# Heavy-chain and light-chain substitutions in an antibody Fv against a phage Rx N-terminal domain-containing protein

The surface that the antibody covers is almost entirely helical, with one short loop contributing, and its character is mixed. Acidic side chains dominate it, two basic residues interrupt them, and a few hydrophobic side chains and a glycine offer places for close packing. The target is the Rx N-terminal domain-containing protein from an uncultured Caudovirales phage, and the binder is an antibody Fv made of one heavy-chain and one light-chain variable domain. Every structure and every binding effect described here is a model prediction, not a laboratory result.

Target sequence: MTPELQKYYEERFSMMGTIGWRELMEDVDTMINSLNNLAVIANESELQFKKGELSILNWLKSLKDASERAFEDLS

Starting design, heavy chain and light chain: VH: QVQLVQSGGGVVQPGRSLKLSCLASGYNFEINFFNWVKQRPGRGLEWIGRILAVNGETHYNQDFKDRFTISRDKSKNTLYLQMNSLRPEDTAVYYCAREIDLDRLDWGQGTLVTVSS VL: DIQMTQSPSTLSASVGDRVTITCKASENIRFGLSWYQQKPGKAPKLLIYGARTLQTGVPSRFSGSGSGTDFTLTISSLQPDDFATYYCGQGSDEPQTFGQGTKVEVK

A model of the two together, with the target as the first chain:
């Protein structure tokens, strides 16, 4: 692992241990929960748009685990 | 499975120093924050501080910052709590804990420290 | 510092009882609350995190609710294994702080 890549992950792990990160993840959970209301979906275009929104929000939720796995693989 | 195995406790006289150890096994040590927590007999839990293993970044409860130092040795996957100028009120069980997320702690078995004459 | 106040300090109960323990934070901590179980001579064990999320492997009779300043741990039907001391803890501000504990003991 290059020194630049090592520092990239160190900064990420430091950031993910902050109160700000935890509160951001709480906000993401609230957004996910609000988007899981199928009763308000009117058509196929709206469904695909909400799936896109959920996809990126779920990516954020998985970012810590993904970063940890990537760091382990490069080490 | 991740395990924290603690050692280094015992009986010491007031004014002396003691260094507690916490061996982390079964996972990548470097990616984790680890916490130290004090529990006096019949009393609640007091957070001492935490350390990010990869770079040594530390955060302390101001009540402990003067006399207690948190460190780690990456080559041994071990956390340390250095306790100086020990007082009778430092008599407690000391826990190390892996921080899964900020509010999710996974605890070692604890180490008893007794400070008495 | 954020003060965490648990009620009651001691609770006597029988197997099968519904047990409710409360935790009050001196400041808004949103969902940053955890519940731990501790038996004599053992380390605390995580039960609930994020106020409401059950830790993997914890029996479903445990549940958490609340947000902001008022939180509740509920044991729907107390089992013999559940006699222990319970702590809430907050991670929304440093220093992290814990409630004083609630001892659940045999009636």
């Amino acid at each position: 692992m290059t020194p630049e890549l090592q520092k990239y992950y160190e900064e990420r792990f430091s950031m993910m241990g902050t109160i700000g990160w935890r509160e951001l993840m709480e906000d993401v959970d609230t957004m996910i929960n609000s988007l899981n209301n199928l009763a308000v979906i009117a058509n196929e275009s709206e469904l695909q748009f909400k799936k896109g929104e959920l996809s990126i929000l779920n990516w954020l939720k998985s970012l810590k685990d993904a970063s940890e796995r990537a760091f382990e693989d490069l080490s | 499975q991740v395990q924290l195995v603690q050692s280094g406790g015992g009986v010491v006289q007031p004014g002396r120093s003691l260094k507690l150890s916490c061996l982390a096994s079964g996972y990548n040590f470097e990616i984790n924050f680890f916490n130290w927590v004090k529990q006096r007999p019949g009393r609640g839990l007091e957070w001492i501080g935490r350390i990010l293993a990869v770079n040594g970044e530390t955060h302390y409860n101001q009540d402990f910052k003067d006399r207690f130092t948190i460190s780690r040795d990456k080559s041994k996957n071990t956390l340390y709590l250095q306790m100086n100028s020990l007082r009778p009120e430092d008599t407690a069980v000391y826990y190390c804990a892996r921080e899964i997320d900020l509010d999710r702690l996974d605890w070692g078995q604890g180490t008893l420290v007794t400070v008495s004459s | 510092d954020i003060q965490m106040t648990q009620s009651p300090s001691t609770l006597s109960a029988s197997v099968g009882d519904r047990v409710t323990i409360t935790c009050k934070a001196s400041e808004n901590i949103r969902f940053g609350l955890s519940w731990y179980q501790q038996k004599p001579g053992k380390a605390p064990k995580l039960l609930i995190y994020g106020a409401r999320t059950l830790q993997t492997g914890v029996p479903s009779r445990f549940s958490g609710s609340g947000s902001g300043t008022d939180f509740t741990l509920t044991i729907s039907s107390l089992q013999p294994d559940d006699f222990a001391t319970y702590y809430c803890g907050q991670g929304s501000d440093e220093p992290q702080t814990f409630g004083q504990g609630t001892k659940v003991e045999v009636k």

Residues are numbered sequentially along each chain. On the target, the acidic residues are Glu10, Glu23, Glu26, Asp27, Glu68 and Glu72, the basic ones are Arg22 and Lys64, and the hydrophobic ones are Phe13, Ile19 and Phe71. In the starting model the heavy chain lies over Phe13, Ser14, Gly17 and Ile19 and reaches Lys64, while the light chain addresses Arg22 and the acidic residues beside it.

(1) The first mutant carries aspartate in place of heavy-chain Phe33 (CDR-H1) and phenylalanine in place of heavy-chain Leu102 (CDR-H3). Phe33 packs against target Ser14 and Gly17, and Leu102 against target Ile19 and Arg22. Predicted affinity is much lower, and the starting design remains the best design so far. The model no longer places the mutant reliably, so its new contacts cannot be read. Replacing an aromatic ring with a charged side chain probably costs packing, but the two substitutions are not separated here.

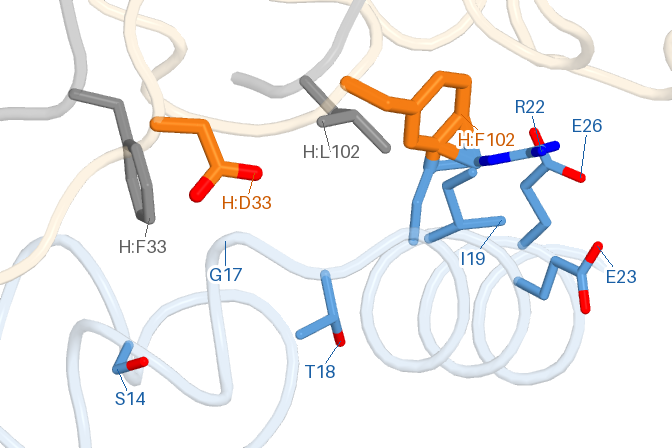
Close-up of heavy-chain Leu102 to Phe and Phe33 to Asp near target Ser14, Gly17, Ile19 and Arg22, with the old side chains in gray, the new ones in orange and the target's residues in blue. These views use one predicted model apiece and draw its polar contacts as dashes; a bond that most other predictions lack is treated as absent in the text.

(2) This mutant has arginine in place of heavy-chain Glu57 (CDR-H2), together with phenylalanine in place of heavy-chain Leu102. Glu57 hydrogen-bonds to target Ser14, and Leu102 packs on Ile19 and Arg22. Once more predicted affinity is much lower, and the substitutions are not kept. No dependable arrangement emerges from the model. The larger phenylalanine may fit poorly where leucine sits, an inference that the accompanying change at position 57 leaves unproven.

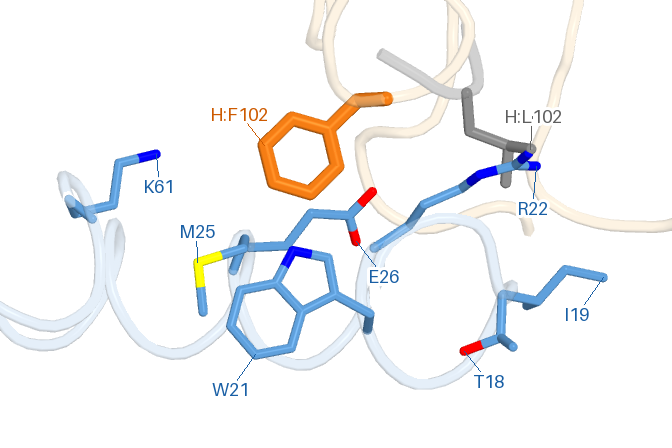
Close-up of heavy-chain Leu102 to Phe, with target Ile19, Arg22 and Glu26 among the residues drawn.

(3) Here proline stands in place of heavy-chain Leu52 (CDR-H2), whose side chain packs on target Phe13 and Ser14. The single substitution leaves predicted affinity much lower, so the best design so far is unchanged. Pro52 makes no lasting contact with the target, and the hydrogen bond from heavy-chain Glu57 to Ser14 also disappears. The likely reason is the loss of leucine's hydrophobic packing.

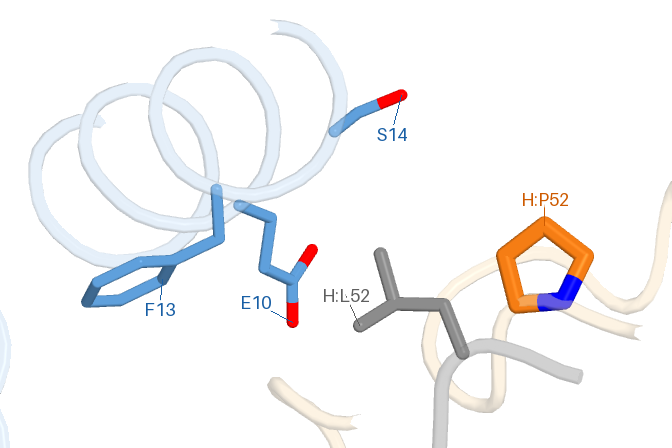
Close-up of heavy-chain Leu52 to Pro, with target Glu10, Phe13 and Ser14.

(4) The next mutant combines glutamine in place of heavy-chain Glu57 with aspartate in place of light-chain Gly32 (CDR-L1). Glu57 holds its hydrogen bond to target Ser14, whereas Gly32 only skirts Arg22 and Glu26. Predicted affinity is lower, and neither substitution is carried forward. Gln57 keeps the hydrogen bond to Ser14. Asp32 forms a salt bridge with Arg22, but light-chain Phe31 loses its packing on Glu26. The new acid also lies close to Glu23 and Glu26, and this repulsion between like charges may outweigh the salt bridge.

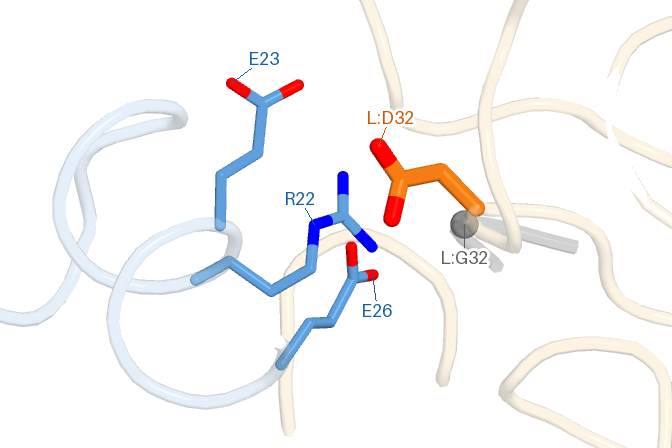
Close-up of light-chain Gly32 to Asp, with target Arg22, Glu23 and Glu26.

(5) Two aromatic residues enter together: phenylalanine in place of heavy-chain Val54 (CDR-H2) and tyrosine in place of light-chain Ser92 (CDR-L3). Val54 packs on target Glu10, and Ser92 hydrogen-bonds to target Arg22. The result is a much lower predicted affinity, and the starting design still stands. The modelled placement is too uncertain to assign contacts. Both new side chains are considerably bulkier than the old ones, which may be the difficulty, though the mutant does not show which one matters.

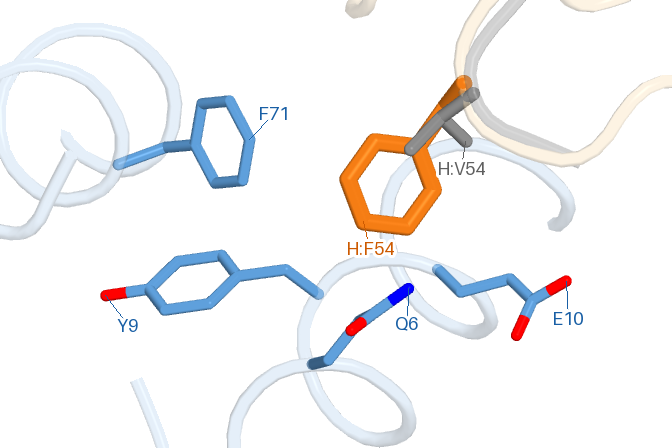
Close-up of heavy-chain Val54 to Phe, with target Gln6, Tyr9, Glu10 and Phe71.

(6) Asparagine in place of heavy-chain Asp101 (CDR-H3) is the only substitution in this mutant. Asp101 forms a salt bridge with target Lys64. Predicted affinity is lower, and Asp101 is retained. Asn101 has no stable contact with the target, although heavy-chain Leu102 now also packs on Thr18. Asparagine carries no charge, so the loss of the salt bridge is the probable cause.

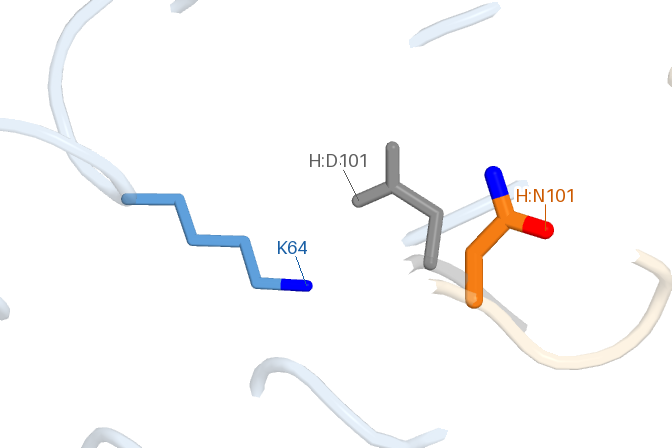
Close-up of heavy-chain Asp101 to Asn, with target Lys64.

(7) This mutant places glutamine at heavy-chain Arg50 (CDR-H2) and asparagine at light-chain Arg30 (CDR-L1). The Arg50 side chain hydrogen-bonds to the backbone of target Gly17. Arg30 is busier: it packs on Glu23, hydrogen-bonds to that residue's backbone and forms salt bridges with Glu26 and Asp27. Much lower predicted affinity follows, and both arginines stay. The model gives no trustworthy pose for the mutant. Removing positive charge beside an acidic patch plausibly contributes, but the share of each substitution is unknown.

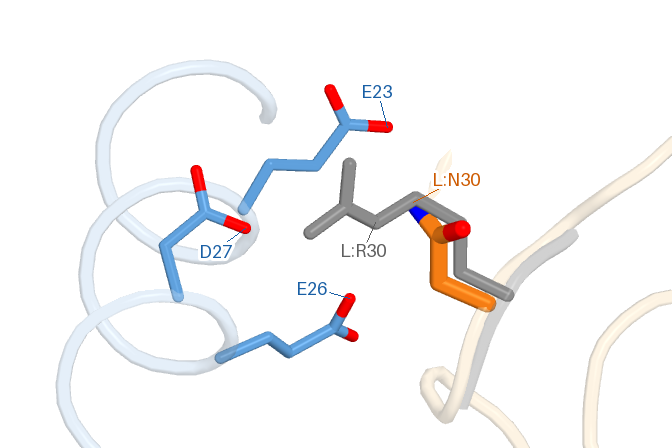
Close-up of light-chain Arg30 to Asn, laid onto the earlier design's pose, with target Glu23, Glu26 and Asp27.

(8) Aspartate in place of heavy-chain Glu99 (CDR-H3) is paired with leucine in place of light-chain Gly32. Glu99 makes only marginal contact with target Gly17, and Gly32 is similarly peripheral to Arg22 and Glu26. Predicted affinity is lower, and the pair is set aside. Leu32 packs on Arg22, while Asp99 merely comes near Lys64. Elsewhere, heavy-chain Asp101 loses its salt bridge with Lys64, and light-chain Arg30 gains one with Glu23 but loses the one with Glu26. The weakened charge pairing may explain the result, without showing which substitution causes it.

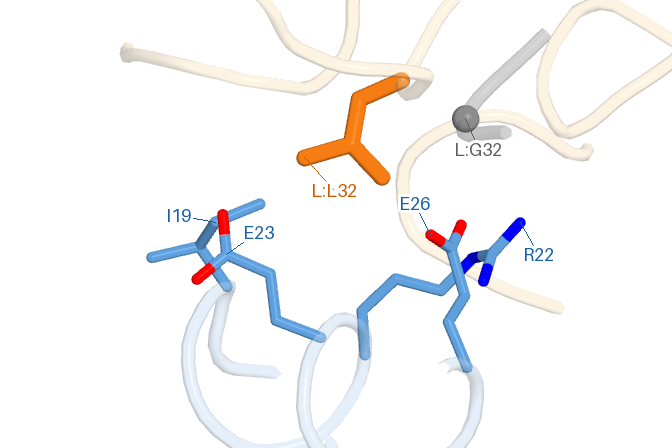
Close-up of light-chain Gly32 to Leu, with target Ile19, Arg22, Glu23 and Glu26.

(9) In this mutant glutamate takes the place of heavy-chain Asp103 (CDR-H3), which lies near target Arg22 with little contact. Predicted affinity is higher, and the mutant becomes the best design so far, so Glu103 is carried forward. Glu103 forms a salt bridge with Arg22, while the one between heavy-chain Asp101 and Lys64 is lost. Glutamate keeps the negative charge on a longer side chain, which probably lets it reach the arginine.

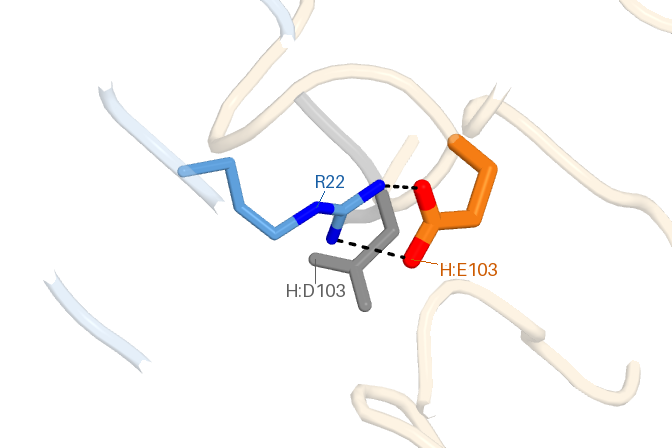
Close-up of heavy-chain Asp103 to Glu, with target Arg22.

(10) Added to Glu103 are alanine in place of heavy-chain Ile31 and histidine in place of heavy-chain Phe34, both in CDR-H1. Ile31 packs on target Phe13, Glu68 and Phe71, whereas Phe34 has no steady contact with the target. Predicted affinity is higher again; this mutant is the new best design so far, and both substitutions are kept. Ala31 still packs on Phe13 and Glu68 but no longer on Phe71, and His34 remains without contact. Light-chain Ser92 gains a hydrogen bond to Arg22, while the backbone hydrogen bond from heavy-chain Ile100 to Lys64 is lost. These contacts do not clearly explain the gain, nor can it be assigned to either substitution.

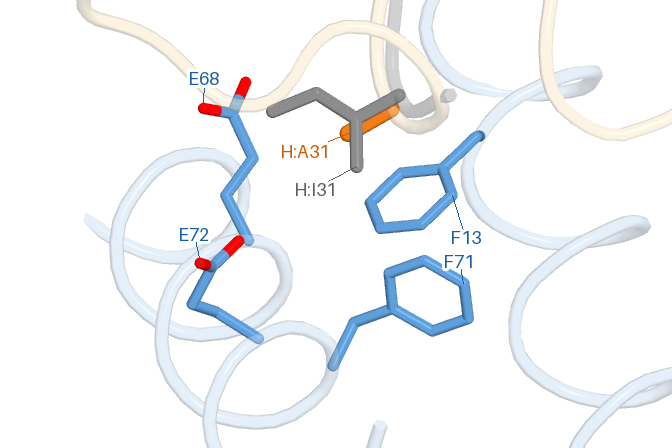
Close-up of heavy-chain Ile31 to Ala, with target Phe13, Glu68, Phe71 and Glu72.

(11) Threonine in place of heavy-chain Asn28 (CDR-H1) is combined with serine in place of light-chain Phe31 (CDR-L1). Asn28 only grazes target Glu68, Phe71 and Glu72, while Phe31 packs on Glu26. Predicted affinity is essentially unchanged, and the substitutions are not adopted. Thr28 packs on the three residues it faces and hydrogen-bonds to Glu72, and its backbone hydrogen-bonds to Glu68. Heavy-chain Asn32 and the Ile100 backbone also gain hydrogen bonds, to Glu68 and Lys64 respectively. Ser31 has little contact left, so gains and losses may roughly cancel.

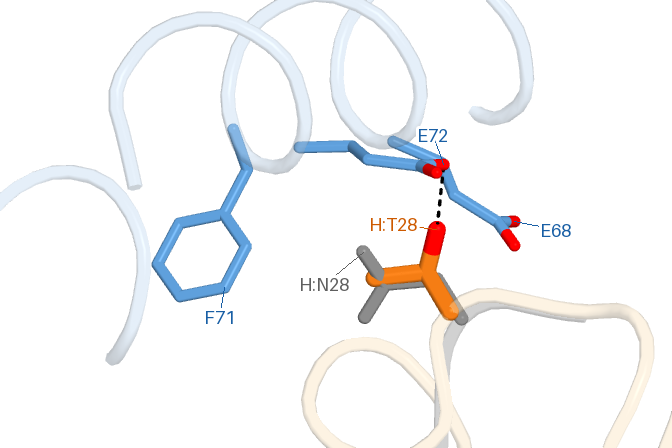
Close-up of heavy-chain Asn28 to Thr, with target Glu68, Phe71 and Glu72.

(12) Isoleucine replaces heavy-chain Val54, which in the best design so far packs on target Glu10 and Phe71. Predicted affinity is about the same, and valine is kept. Ile54 extends the packing to Tyr9 and Phe13, and the Ile100 backbone hydrogen bond to Lys64 returns. The slightly larger hydrophobic side chain is evidently accommodated in the model, but the contacts do not show why the added packing brings no benefit.

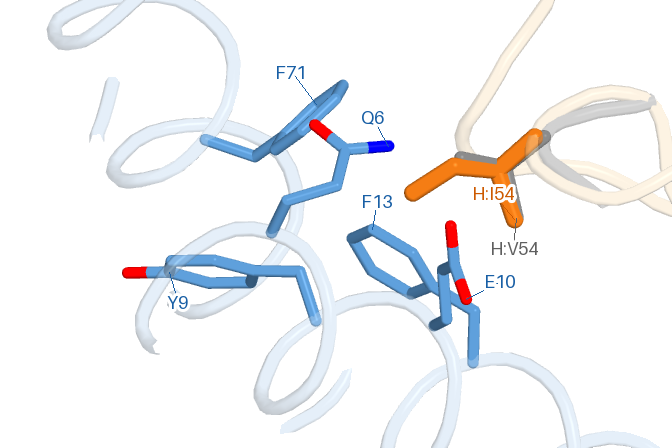
Close-up of heavy-chain Val54 to Ile, with target Gln6, Tyr9, Glu10, Phe13 and Phe71.

(13) The same isoleucine in place of heavy-chain Val54 now appears with serine in place of light-chain Phe31. The old residues pack on target Glu10 and Phe71, and on Glu26, respectively. There is no clear change in predicted affinity, and the best design so far stays in place. Ile54 again packs on Tyr9, Glu10, Phe13 and Phe71, while Ser31 hardly meets Glu26. Since isoleucine alone is also neutral, the packing of Phe31 on the charged Glu26 probably contributes little.

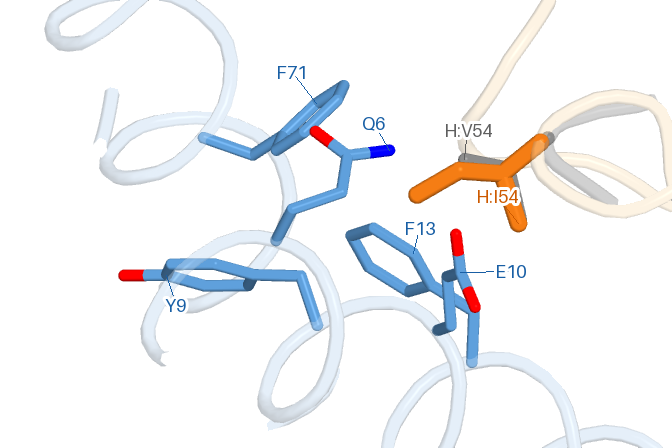
Close-up of heavy-chain Val54 to Ile in the mutant that also changes light-chain Phe31, with target Gln6, Tyr9, Glu10, Phe13 and Phe71.

(14) Glutamate in place of light-chain Arg30 is tested alone. Arg30 packs on target Glu23 and forms salt bridges with Glu26 and Asp27. Predicted affinity is lower, and arginine is retained. Glu30 makes no favorable contact and sits close to Glu23 and Glu26, although the Ile100 backbone hydrogen bond to Lys64 is regained. Reversing the charge likely turns attraction into repulsion.

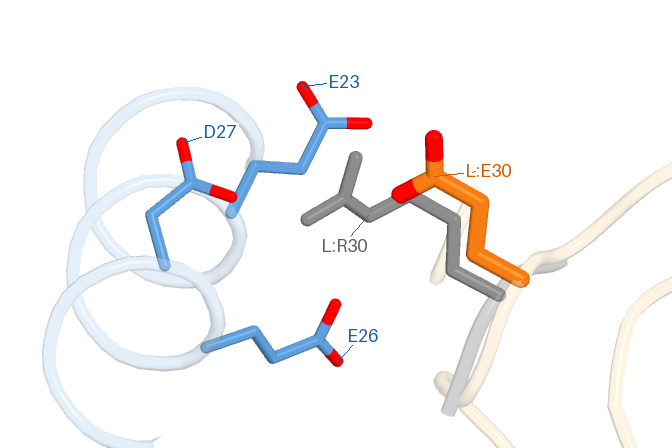
Close-up of light-chain Arg30 to Glu, with target Glu23, Glu26 and Asp27.

(15) Glutamine takes the place of heavy-chain Glu30 (CDR-H1), which packs on target Phe71. Predicted affinity stays level, and the substitution is not carried forward. Gln30 packs on Phe71 just as glutamate does, and the Ile100 backbone again hydrogen-bonds to Lys64. The two side chains are similar in size, so the negative charge seems to matter little here.

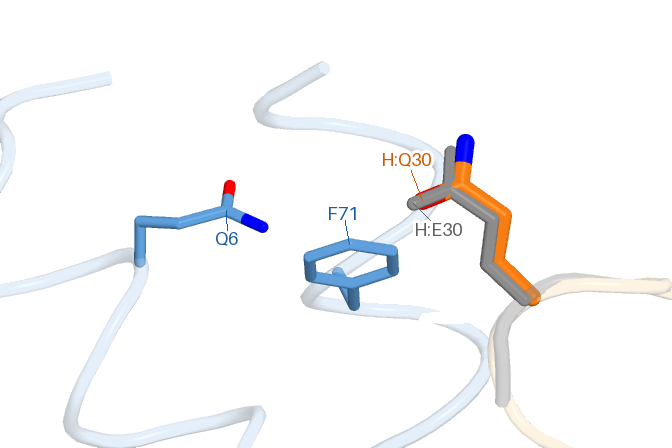
Close-up of heavy-chain Glu30 to Gln, with target Gln6 and Phe71.

(16) Leucine is introduced in place of heavy-chain Ile100 (CDR-H3), which comes near target Lys64 without firm contact. No appreciable difference in predicted affinity results, and isoleucine remains. The backbone of Leu100 hydrogen-bonds to Lys64. Leucine and isoleucine are alike in size and hydrophobicity, which fits the neutral outcome.

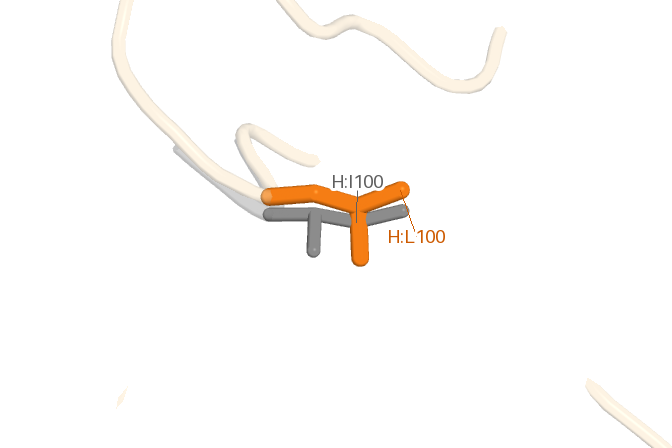
Close-up of heavy-chain Ile100 to Leu, with no target residue close enough to be drawn.

(17) Glutamine in place of heavy-chain Glu30 is joined by serine in place of heavy-chain Asp101. Glu30 packs on target Phe71, and Asp101 lies only loosely near Arg22. Predicted affinity is about the same, and neither substitution is adopted. Gln30 keeps its packing, and Ser101 has no steady contact. Light-chain Arg30 gains a hydrogen bond to the backbone of Glu23, while heavy-chain Asn55 loses its packing on Glu10. Asp101 no longer pairs with Lys64 in this background, which may be why its charge can be removed without a clear penalty.

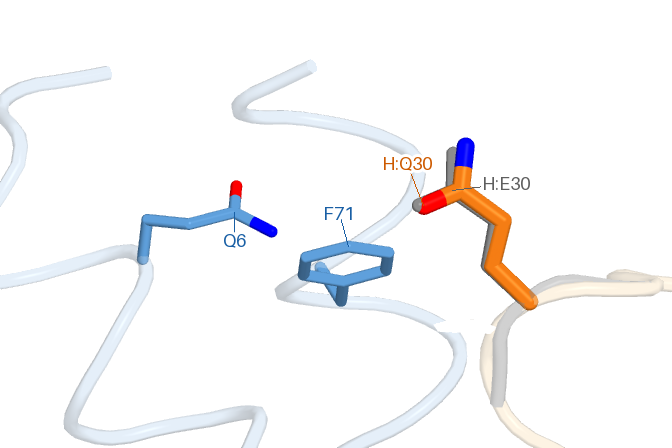
Close-up of heavy-chain Glu30 to Gln in the mutant that also changes heavy-chain Asp101, with target Gln6 and Phe71.

The best design overall is therefore the mutant from paragraph 10, which differs from the starting design by heavy-chain Glu103, Ala31 and His34. Its predicted affinity is higher than that of the starting design, and its modelled interface is confident.

Final design, heavy chain and light chain: VH: QVQLVQSGGGVVQPGRSLKLSCLASGYNFEANFHNWVKQRPGRGLEWIGRILAVNGETHYNQDFKDRFTISRDKSKNTLYLQMNSLRPEDTAVYYCAREIDLERLDWGQGTLVTVSS VL: DIQMTQSPSTLSASVGDRVTITCKASENIRFGLSWYQQKPGKAPKLLIYGARTLQTGVPSRFSGSGSGTDFTLTISSLQPDDFATYYCGQGSDEPQTFGQGTKVEVK

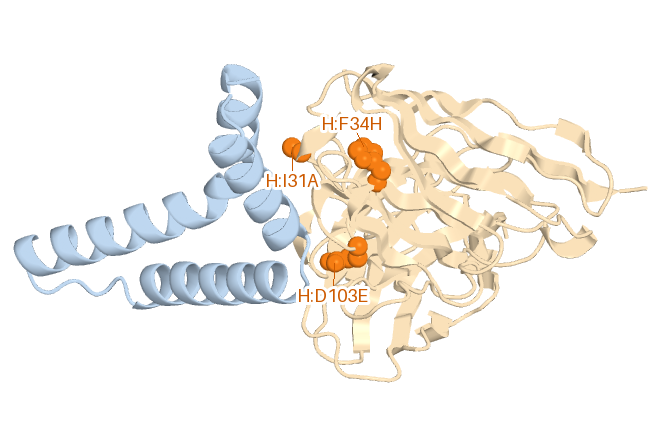
The whole final complex, with the target in pale blue, the binder in pale orange and the side chains that differ from the starting design as orange spheres.

What this target wants from a binder, as far as the predictions show, is charge matched to its charged residues and well-fitted packing between them. The clearest light-chain requirement is arginine at position 30, facing Glu23, Glu26 and Asp27; glutamate there is unfavorable on its own. On the heavy chain, glutamate at position 103 is favored over aspartate for pairing with Arg22, and leucine at position 52 is favored over proline for packing on Phe13 and Ser14.

Other preferences are less certain because substitutions came together. The predictions favor keeping heavy-chain Phe33, Arg50 and Leu102, and they give reason for caution about phenylalanine at 102, which appears in two failed pairs. Alanine at 31 and histidine at 34 are favored only as a pair. Heavy-chain Glu57 suits Ser14, and glutamine can preserve that hydrogen bond, but its separate effect on affinity is unresolved. Light-chain Gly32 is best left alone, since both aspartate and leucine occur in weaker pairs, and bulky aromatics at heavy-chain 54 and light-chain 92 are doubtful for the same reason.

Several positions appear tolerant. Valine and isoleucine are equivalent at heavy-chain 54, as are glutamate and glutamine at 30 and isoleucine and leucine at 100. Heavy-chain Asp101 depends on its surroundings: its charge is favored while it pairs with Lys64, but seems dispensable once Glu103 and the CDR-H1 changes are present. Above all, the predictions advise against placing new negative charge beside Glu23 and Glu26, and against counting an added contact as a gain in affinity.